Researcher: An exposed phenylalanine sits among leucines on a helix of our target, a bacterial SCP2 domain-containing protein. The binder is an antibody Fv, numbered sequentially along each chain.

Target: MKFSLLLFLIGAKLRLTGLASGEFRKLLRRERFILVIGTADGSRARTFRVGNGWARSRRGADPRADTELVWCDPETAACIMLSKNELDVYSAIGSSKLRILGNFKYAMWFMRLAG

Starting design: VH: QVQLVQSGAEVKKPGSSVKVSCKASGGTFTDAIISWVRQAPGQGLEWMGWILPEDGDTNYAQKFQGRVIITADESSNTAYMELNSLKSEDTAVYYCAKITPLNYDPETGTFPLYPDIWGQGTMVTVSS VL: DIVLTQTPLSLPVSLGDQASISCRSSQSVVYGFTSNYLHWYLQKPGQSPKLLIYKNSYRASGVPDRFSGSGSGTDFTLKISRVEAEDLGVYFCSQFDSDDQFTFGAGTKLELK

This is the structural model for those sequences.
């Protein structure tokens, strides 16, 4: 799957789950943050905004992000994100395939919301 | 209620190019994937490619790679399909179709992606 | 790439008959972030294709209950319990695959004897 399609669909998942589930909206009210997922070369990025019981996204990197998930390349990112295996994500961090910049708590929270 | 309205029929000579437009009415492309599919006379449906209008990213069927260019203008809610180096075998009705992310399945946690809204079609005739 | 094989390619019927159309996928249904569920379209003469069945068995809005879809894995069936004149046309099966591509079957023409 192309990385841009995957990020687009993750954004759609969060928005649609929030429309369908009051319990999910309650989870979204617990935190307020801006998170970017992108690649090291800057060629691909998507910004996710969580707050006030909603999650939104759009293309590009917001410079005000609290947290950035920076993948080494789009193919590695898509492969690992689709594996649904948390050990693969942790291994990616340990091998520098994924770098987490800024607030680590929001990175962990977001990965649980999106997974 | 979203409708897809396509540009009118075209007659082209071999070796030329065609650019078909597809405009959303009553909605936007912002949360959509737009696909292009063609159908030669008396034949089946043949997928050509899709675009993410917001990102501009595309995926093309191998058969059309290098000849098809799919673009979108998000501000005008219009997608375009350009097919180059036309041959008589490219004579077909060309459809745009919208794939809606509203079909997300929360029970399985999955997106079943399928075209659900189709344009009226654009006949492109390639003849000498 | 997925190959969808429809049988029969032509199905002559009388009005009121039961009709059954098969679609076989070269790739089993996989429930991932995107799923390759099977979908069915009806194209009437001179019209665009219209969604009939999505996700193997769910009827699209406005589709009569005489249409039913079934199947899993690689083998799928569309059934029409009592064929009416408005059901005549070409039926296509379709999937979105793991390579982010849409595939259509060759079609089954439902026509009067």
């Amino acid at each position: 799957m192309k990385f841009s399609l995957l990020l687009f669909l993750i954004g759609a998942k969060l928005r649609l789950t929030g429309l369908a589930s009051g319990e999910f909206r309650k989870l979204l009210r617990r935190e307020r943050f801006i998170l970017v997922i992108g690649t090291a070369d800057g060629s691909r990025a998507r910004t996710f905004r969580v707050g006030n019981g909603w999650a939104r996204s759009r293309r590009g990197a917001d410079p005000r992000a609290d947290t950035e998930l920076v993948w080494c390349d789009p193919e590695t990112a898509a492969c690992i994100m689709l594996s649904k295996n948390e050990l693969d994500v942790y291994s990616a961090i340990g091998s520098s395939k994924l770098r987490i910049l800024g607030n680590f708590k929001y990175a962990m929270w977001f990965m649980r919301l999106a997974g | 209620q979203v409708q897809l309205v396509q540009s009118g029929a075209e007659v082209k000579k071999p070796g030329s190019s065609v650019k078909v437009s597809c405009k959303a009415s009553g909605g936007t492309f912002t949360d959509a994937i737009i696909s292009w599919v063609r159908q030669a006379p008396g034949q089946g449906l043949e997928w050509m490619g899709w675009i993410l209008p917001e990102d501009g990213d595309t995926n093309y069927a191998q058969k059309f790679q290098g000849r098809v260019i799919i673009t979108a203008d998000e501000s005008s809610n219009t997608a375009y399909m350009e097919l180059n180096s036309l041959k008589s075998e490219d004579t077909a009705v060309y459809y745009c179709a919208k794939i809606t992310p509203l079909n997300y399945d929360p029970e399985t946690g999955t997106f079943p992606l399928y075209p659900d809204i189709w344009g009226q079609g654009t006949m492109v005739t390639v003849s000498s | 790439d997925i190959v969808l094989t429809q049988t029969p390619l032509s199905l002559p019927v009388s009005l009121g008959d039961q009709a059954s159309i098969s679609c076989r996928s070269s790739q089993s249904v996989v429930y991932g972030f995107t799923s390759n569920y099977l979908h069915w379209y009806l194209q009437k003469p001179g019209q665009s294709p219209k969604l009939l069945i999505y996700k193997n068995s769910y009827r699209a809005s406005g589709v009569p209950d005489r249409f039913s879809g079934s199947g899993s894995g690689t083998d799928f069936t569309l059934k029409i319990s009592r064929v009416e004149a408005e059901d005549l046309g070409v039926y296509f099966c379709s999937q979105f695959d793991s390579d982010d591509q849409f595939t259509f079957g060759a079609g089954t023409k439902l026509e009067l004897k």

Modeller: That is the target's Phe8, and basic residues line the strands nearby. All structures and outcomes here are computed, and none comes from an assay.

Researcher: The first round swaps heavy-chain leucine 52 to aspartate and tyrosine 104 to histidine. What happens?

Modeller: Computed binding goes down sharply, with no reliable pose. Leu52 originally packs against target Ser4, Leu5 and Phe8, and Tyr104 against Lys13. A charge probably suits that greasy patch poorly, but the swaps cannot be separated.

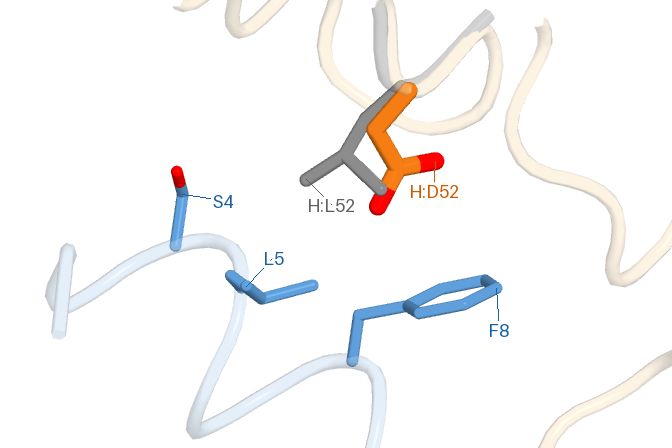
Heavy-chain leucine 52 to aspartate, overlaid on the earlier pose, with the old side chain gray, the new orange, and target Ser4, Leu5 and Phe8 blue. Each close-up shows one of several predicted models, with close polar atoms joined by dashes; only those that persist from model to model count as bonds in the text.

Researcher: And heavy-chain aspartate 31 to leucine with phenylalanine 111 to lysine?

Modeller: The calculation strongly disfavors the pair and cannot place the binder with confidence. Asp31 had a salt bridge to target Arg15, while Phe111, in CDR-H3, lay against Leu9, Ala12, Lys13 and Leu16. Either loss could matter.

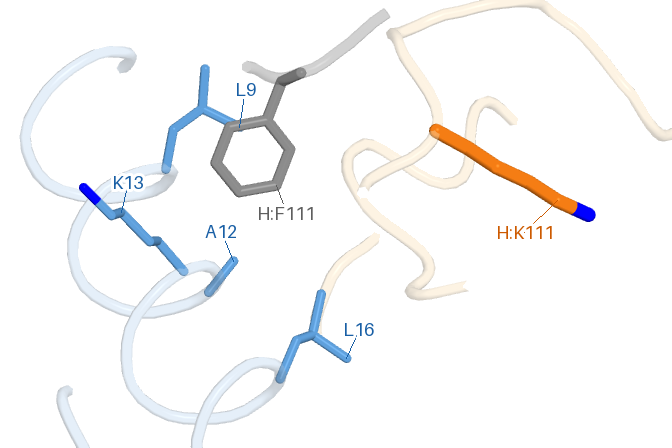
Heavy-chain phenylalanine 111 to lysine, overlaid on the earlier pose near target Leu9, Ala12, Lys13 and Leu16.

Researcher: What about heavy-chain leucine 52 to methionine?

Modeller: It is expected to reduce affinity. Methionine still meets target Ser4, Leu5 and Phe8, but heavy-chain Ile33 loses Leu5. Leucine's branched shape seems to matter along with its greasiness.

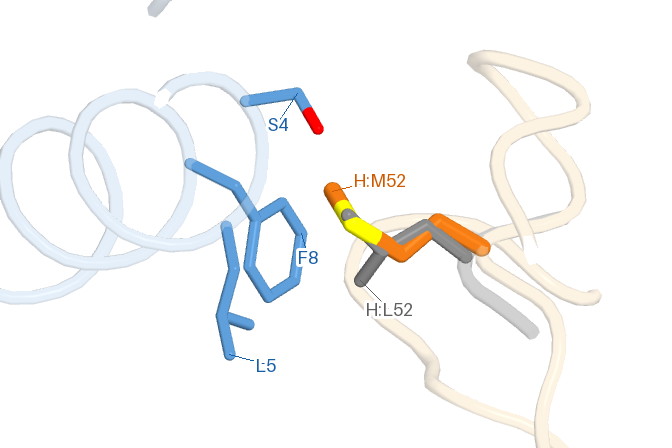
Heavy-chain leucine 52 to methionine beside target Ser4, Leu5 and Phe8.

Researcher: Heavy-chain glutamate 54 to glutamine, with light-chain aspartate 100 to proline?

Modeller: Computed binding falls steeply, and the pose becomes uncertain. Glu54 formed a salt bridge with target Arg46 and hydrogen bonds with Arg59. Asp100 touched Met1 and Leu5 and hydrogen-bonded to Lys2's backbone. Both swaps remove negative charge facing a basic target, a plausible shared cost.

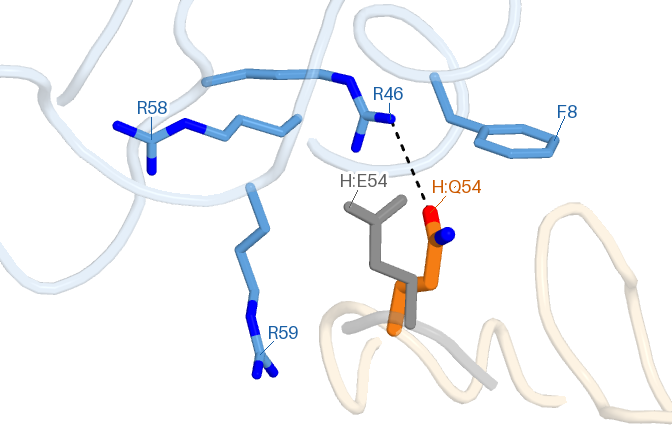
Heavy-chain glutamate 54 to glutamine near target Phe8, Arg46, Arg58 and Arg59.

Researcher: How does light-chain glutamine 101 to arginine fare?

Modeller: Computed binding is essentially unchanged. Neither side chain keeps a lasting hold on the target, which may explain the indifference. Glutamine stays.

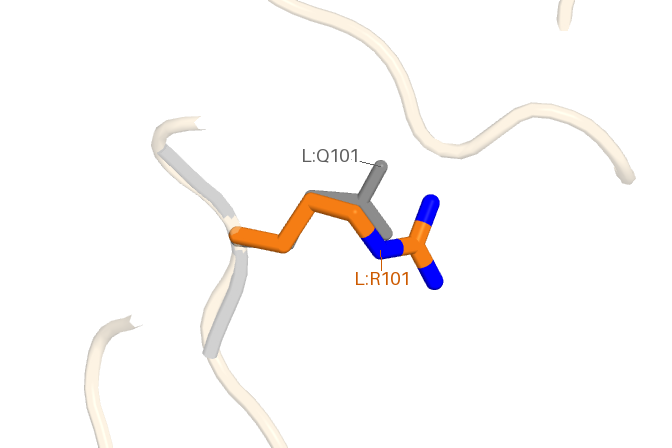
Light-chain glutamine 101 to arginine, with no target residue close enough to draw.

Researcher: And heavy-chain tryptophan 50 to serine?

Modeller: This is expected to reduce affinity greatly. The CDR-H2 tryptophan rested on target Leu5, and with serine no dependable pose emerges. So small a side chain probably leaves a hollow where the broad ring was.

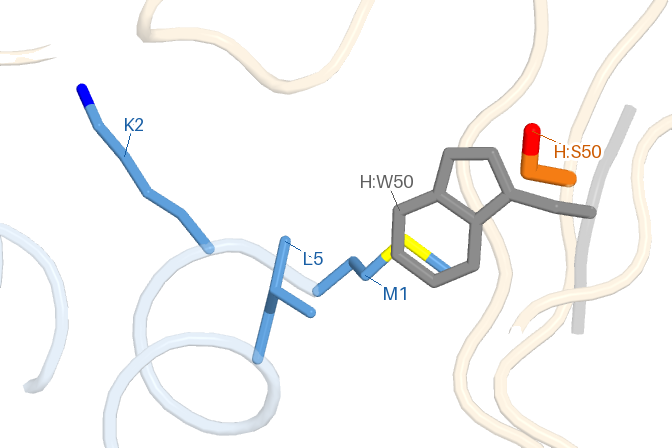
Heavy-chain tryptophan 50 to serine near target Met1, Lys2 and Leu5.

Researcher: Heavy-chain proline 101 to lysine, plus light-chain serine 98 to isoleucine?

Modeller: Together they are heavily disfavored by the calculation. Pro101 grazed target Ala12 and Leu16, and Ser98 grazed Met1, whereas neither replacement makes stable contact. Heavy-chain Leu102 gains Phe8 while Leu113 loses Leu9, suggesting that CDR-H3 shifts.

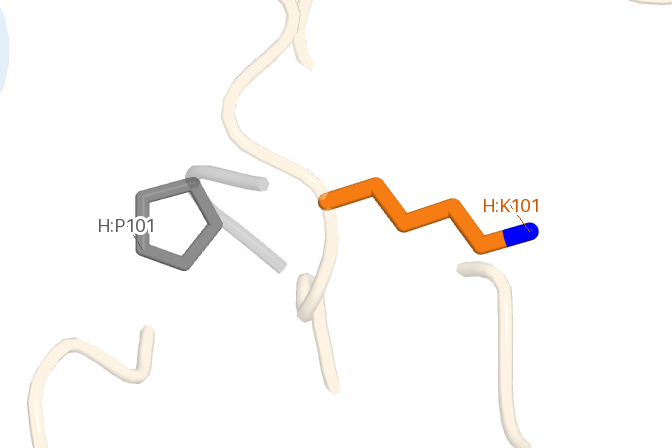
Heavy-chain proline 101 to lysine, with the old binder overlaid on the new pose and no target residue within drawing range.

Researcher: What does light-chain phenylalanine 96 to isoleucine do?

Modeller: Computed binding goes down. The ring brushed target Leu5, which isoleucine does not hold, although light-chain Ser98 gains a backbone hydrogen bond with Met1. The ring may help support the pocket around Leu5.

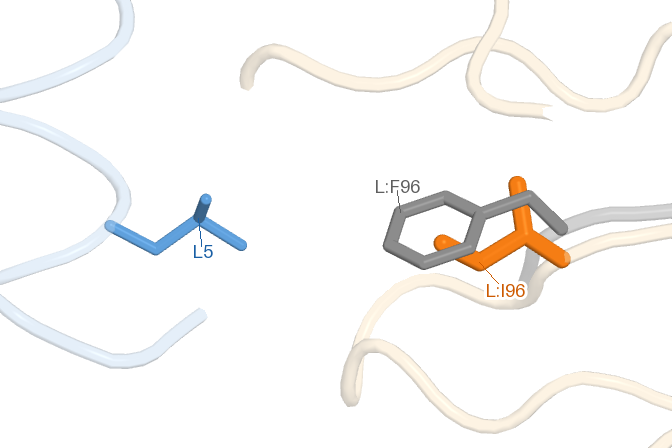
Light-chain phenylalanine 96 to isoleucine near target Leu5.

Researcher: And heavy-chain alanine 32 to serine?

Modeller: It is expected to enhance affinity, and this becomes the best design so far. Both residues merely skim target Phe8 from CDR-H1, so the contacts do not explain the gain.

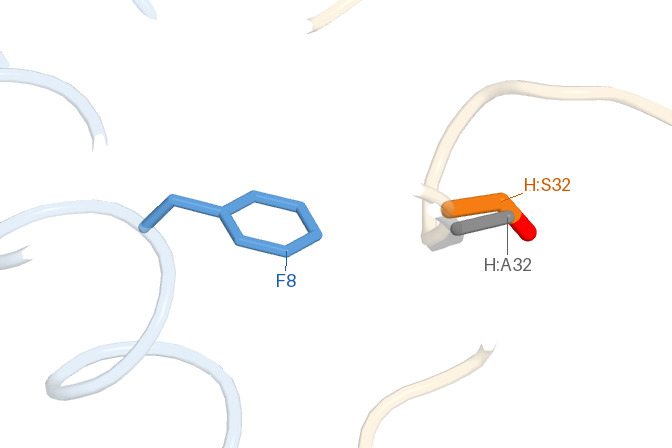
Heavy-chain alanine 32 to serine beside target Phe8.

Researcher: On that background, heavy-chain threonine 58 to arginine with phenylalanine 111 to proline?

Modeller: Computed binding drops a long way, leaving no trustworthy pose. Thr58's backbone hydrogen-bonded to target Lys2, and Phe111 covered the helix from Leu9 to Leu16. Arginine might repel the lysine, and proline lacks the aromatic surface, but neither can be singled out.

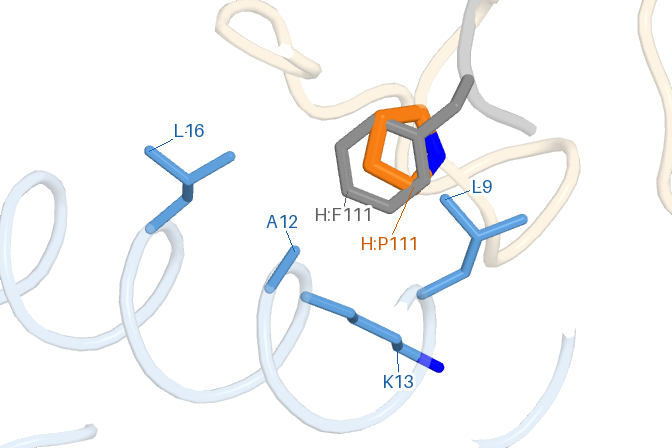
Heavy-chain phenylalanine 111 to proline near target Leu9, Ala12, Lys13 and Leu16.

Researcher: Heavy-chain tyrosine 104 to asparagine?

Modeller: The calculation disfavors it. Tyrosine lay along target Lys13, and asparagine is apparently too short to do so. Other contacts rearrange, with heavy-chain Leu102 gaining Leu16 but Ile33 losing Leu5 and Leu52 losing Ser4.

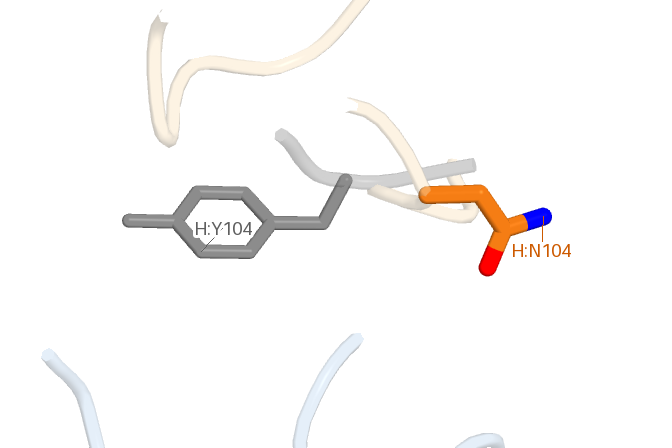
Heavy-chain tyrosine 104 to asparagine, with the old binder overlaid on the new pose and no target residue near enough to show.

Researcher: What about heavy-chain serine 32 to phenylalanine?

Modeller: That is expected to reduce affinity, so serine stays. The ring, too, only skims target Phe8. Heavy-chain Glu54 and Glu74 gain salt bridges to Arg58, but Ile33 loses Leu5, so the bulk may disturb neighbouring packing.

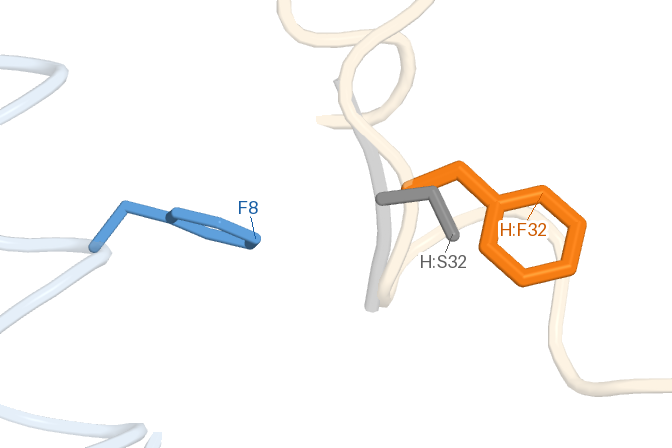
Heavy-chain serine 32 to phenylalanine beside target Phe8.

Researcher: Light-chain threonine 34 to methionine, with aspartate 100 to leucine?

Modeller: Computed binding goes down substantially. Position 34 leaves target Met1 and only brushes Leu9 and Leu82. Leu100 packs against Lys2, Leu5 and Leu6 but cannot make aspartate's hydrogen bond. Heavy-chain Asp57 and Thr58 now meet Met1, while Ile33 loses Phe8 and Leu52 loses Leu5. The pair seems to reseat the start of the helix.

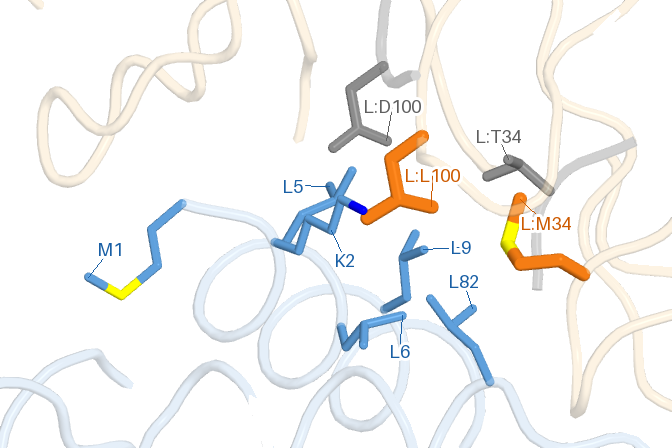
Light-chain aspartate 100 to leucine and threonine 34 to methionine among target Met1, Lys2, Leu5, Leu6, Leu9 and Leu82.

Researcher: And heavy-chain phenylalanine 111 to tyrosine?

Modeller: It is strongly disfavored by the calculation. Tyrosine keeps target Leu9 and Lys13 and hydrogen-bonds to Lys13's backbone, but gives up Ala12 and Leu16. Heavy-chain Asp57 also loses its Arg44 salt bridge. Accommodating the hydroxyl probably pulls the ring out of its hydrophobic seat.

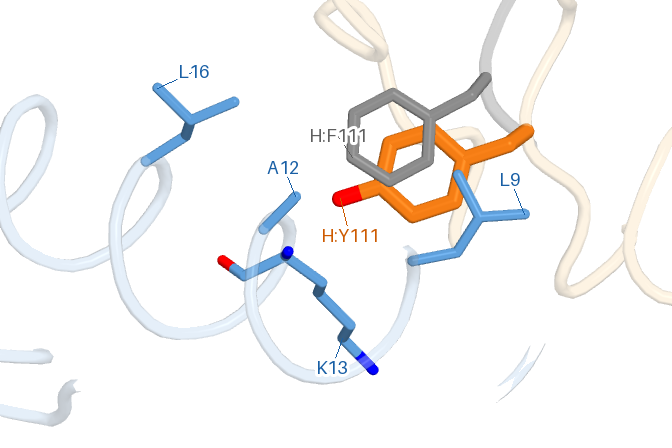
Heavy-chain phenylalanine 111 to tyrosine near target Leu9, Ala12, Lys13 and Leu16.

Researcher: Heavy-chain phenylalanine 111 to glutamate?

Modeller: It is expected to reduce affinity severely. Glutamate keeps none of the ring's packing and forms no lasting salt bridge with target Lys13. This spot appears to need nonpolar surface despite the nearby charge.

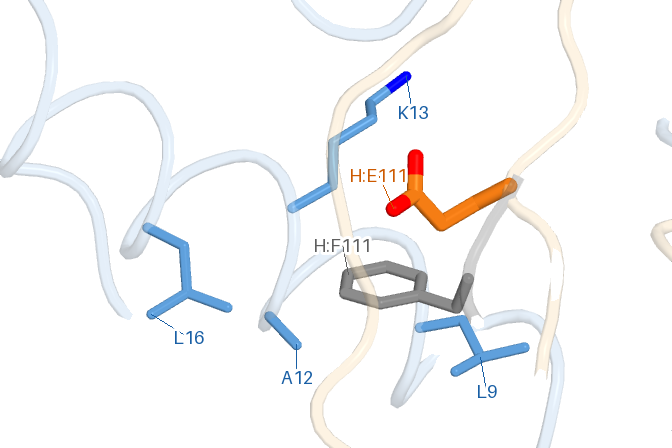
Heavy-chain phenylalanine 111 to glutamate near target Leu9, Ala12, Lys13 and Leu16.

Researcher: How about heavy-chain proline 106 to tyrosine?

Modeller: Computed binding goes up, and the swap joins Ser32 in the best design so far. Proline had no persistent contact, whereas tyrosine packs against target Thr17 and hydrogen-bonds to it. Heavy-chain Gly109's backbone also gains a hydrogen bond to Lys84. The longer side chain probably helps by extending CDR-H3's reach along the helix.

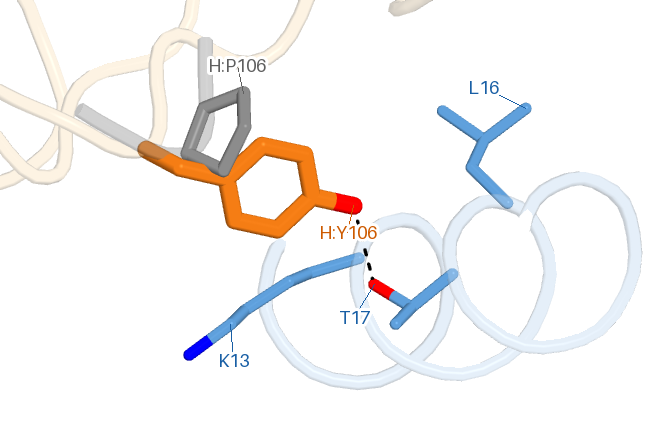
Heavy-chain proline 106 to tyrosine near target Lys13, Leu16 and Thr17.

Researcher: Heavy-chain threonine 110 to serine, with light-chain threonine 34 to valine?

Modeller: The calculation favors the pair, and both are kept. Position 110 makes no steady contact either way. Valine packs against target Met1 as threonine did, with a methyl replacing the hydroxyl, which may suit methionine. Heavy-chain Tyr106 adds a hydrogen bond to Thr17's backbone, while the Gly109 bond disappears and light-chain Phe33 loses Met1. Neither swap can take the credit alone.

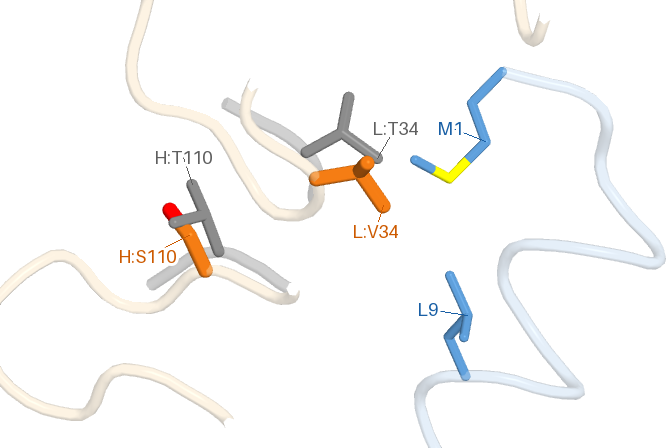
Light-chain threonine 34 to valine and heavy-chain threonine 110 to serine, with target Met1 and Leu9.

Researcher: Which design is best overall?

Modeller: The one carrying heavy-chain Ser32, Tyr106 and Ser110 and light-chain Val34. Its computed binding is far above the starting design's, and its interface is predicted with confidence.

Final design: VH: QVQLVQSGAEVKKPGSSVKVSCKASGGTFTDSIISWVRQAPGQGLEWMGWILPEDGDTNYAQKFQGRVIITADESSNTAYMELNSLKSEDTAVYYCAKITPLNYDYETGSFPLYPDIWGQGTMVTVSS VL: DIVLTQTPLSLPVSLGDQASISCRSSQSVVYGFVSNYLHWYLQKPGQSPKLLIYKNSYRASGVPDRFSGSGSGTDFTLKISRVEAEDLGVYFCSQFDSDDQFTFGAGTKLELK

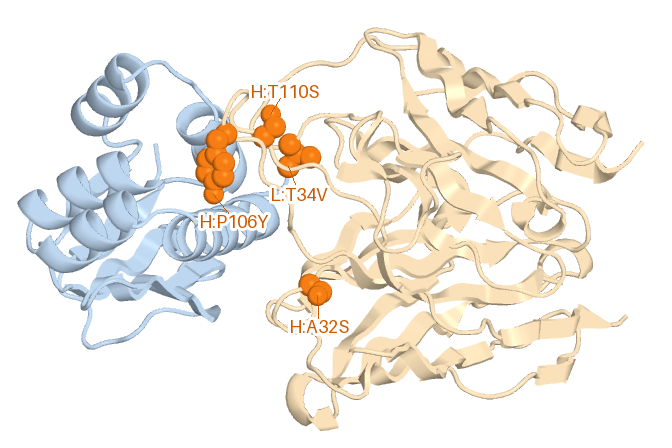
The final complex, with the target pale blue, the binder pale orange and side chains that differ from the start as orange spheres.

Researcher: So what does this target want from a binder?

Modeller: The predictions favor close-fitting nonpolar cover for its helix. That means heavy-chain Trp50, Leu52 and Ile33 around target Leu5, with Leu52 and Pro101 against Phe8. Further along, heavy-chain Phe111 spans Leu9 to Leu16, and light-chain Phe33 covers Leu6, Leu9 and Ile10. Tyrosines at heavy-chain 104 and 106 reach Lys13 and Thr17.

Around that core, the favored design keeps acidic side chains: heavy-chain Glu54 and Asp55 at target Arg46, Asp57 at Arg44, and light-chain Asp100 at Lys2's backbone. Small residues suit heavy-chain 32, and valine fits light-chain 34 beside Met1.

The predictions argue against shrinking the aromatics at heavy-chain 50 and 104 or light-chain 96, loosening the fit at heavy-chain 52, or putting a charge or even a hydroxyl at heavy-chain 111. New polar contacts do not appear to repay lost packing on the helix.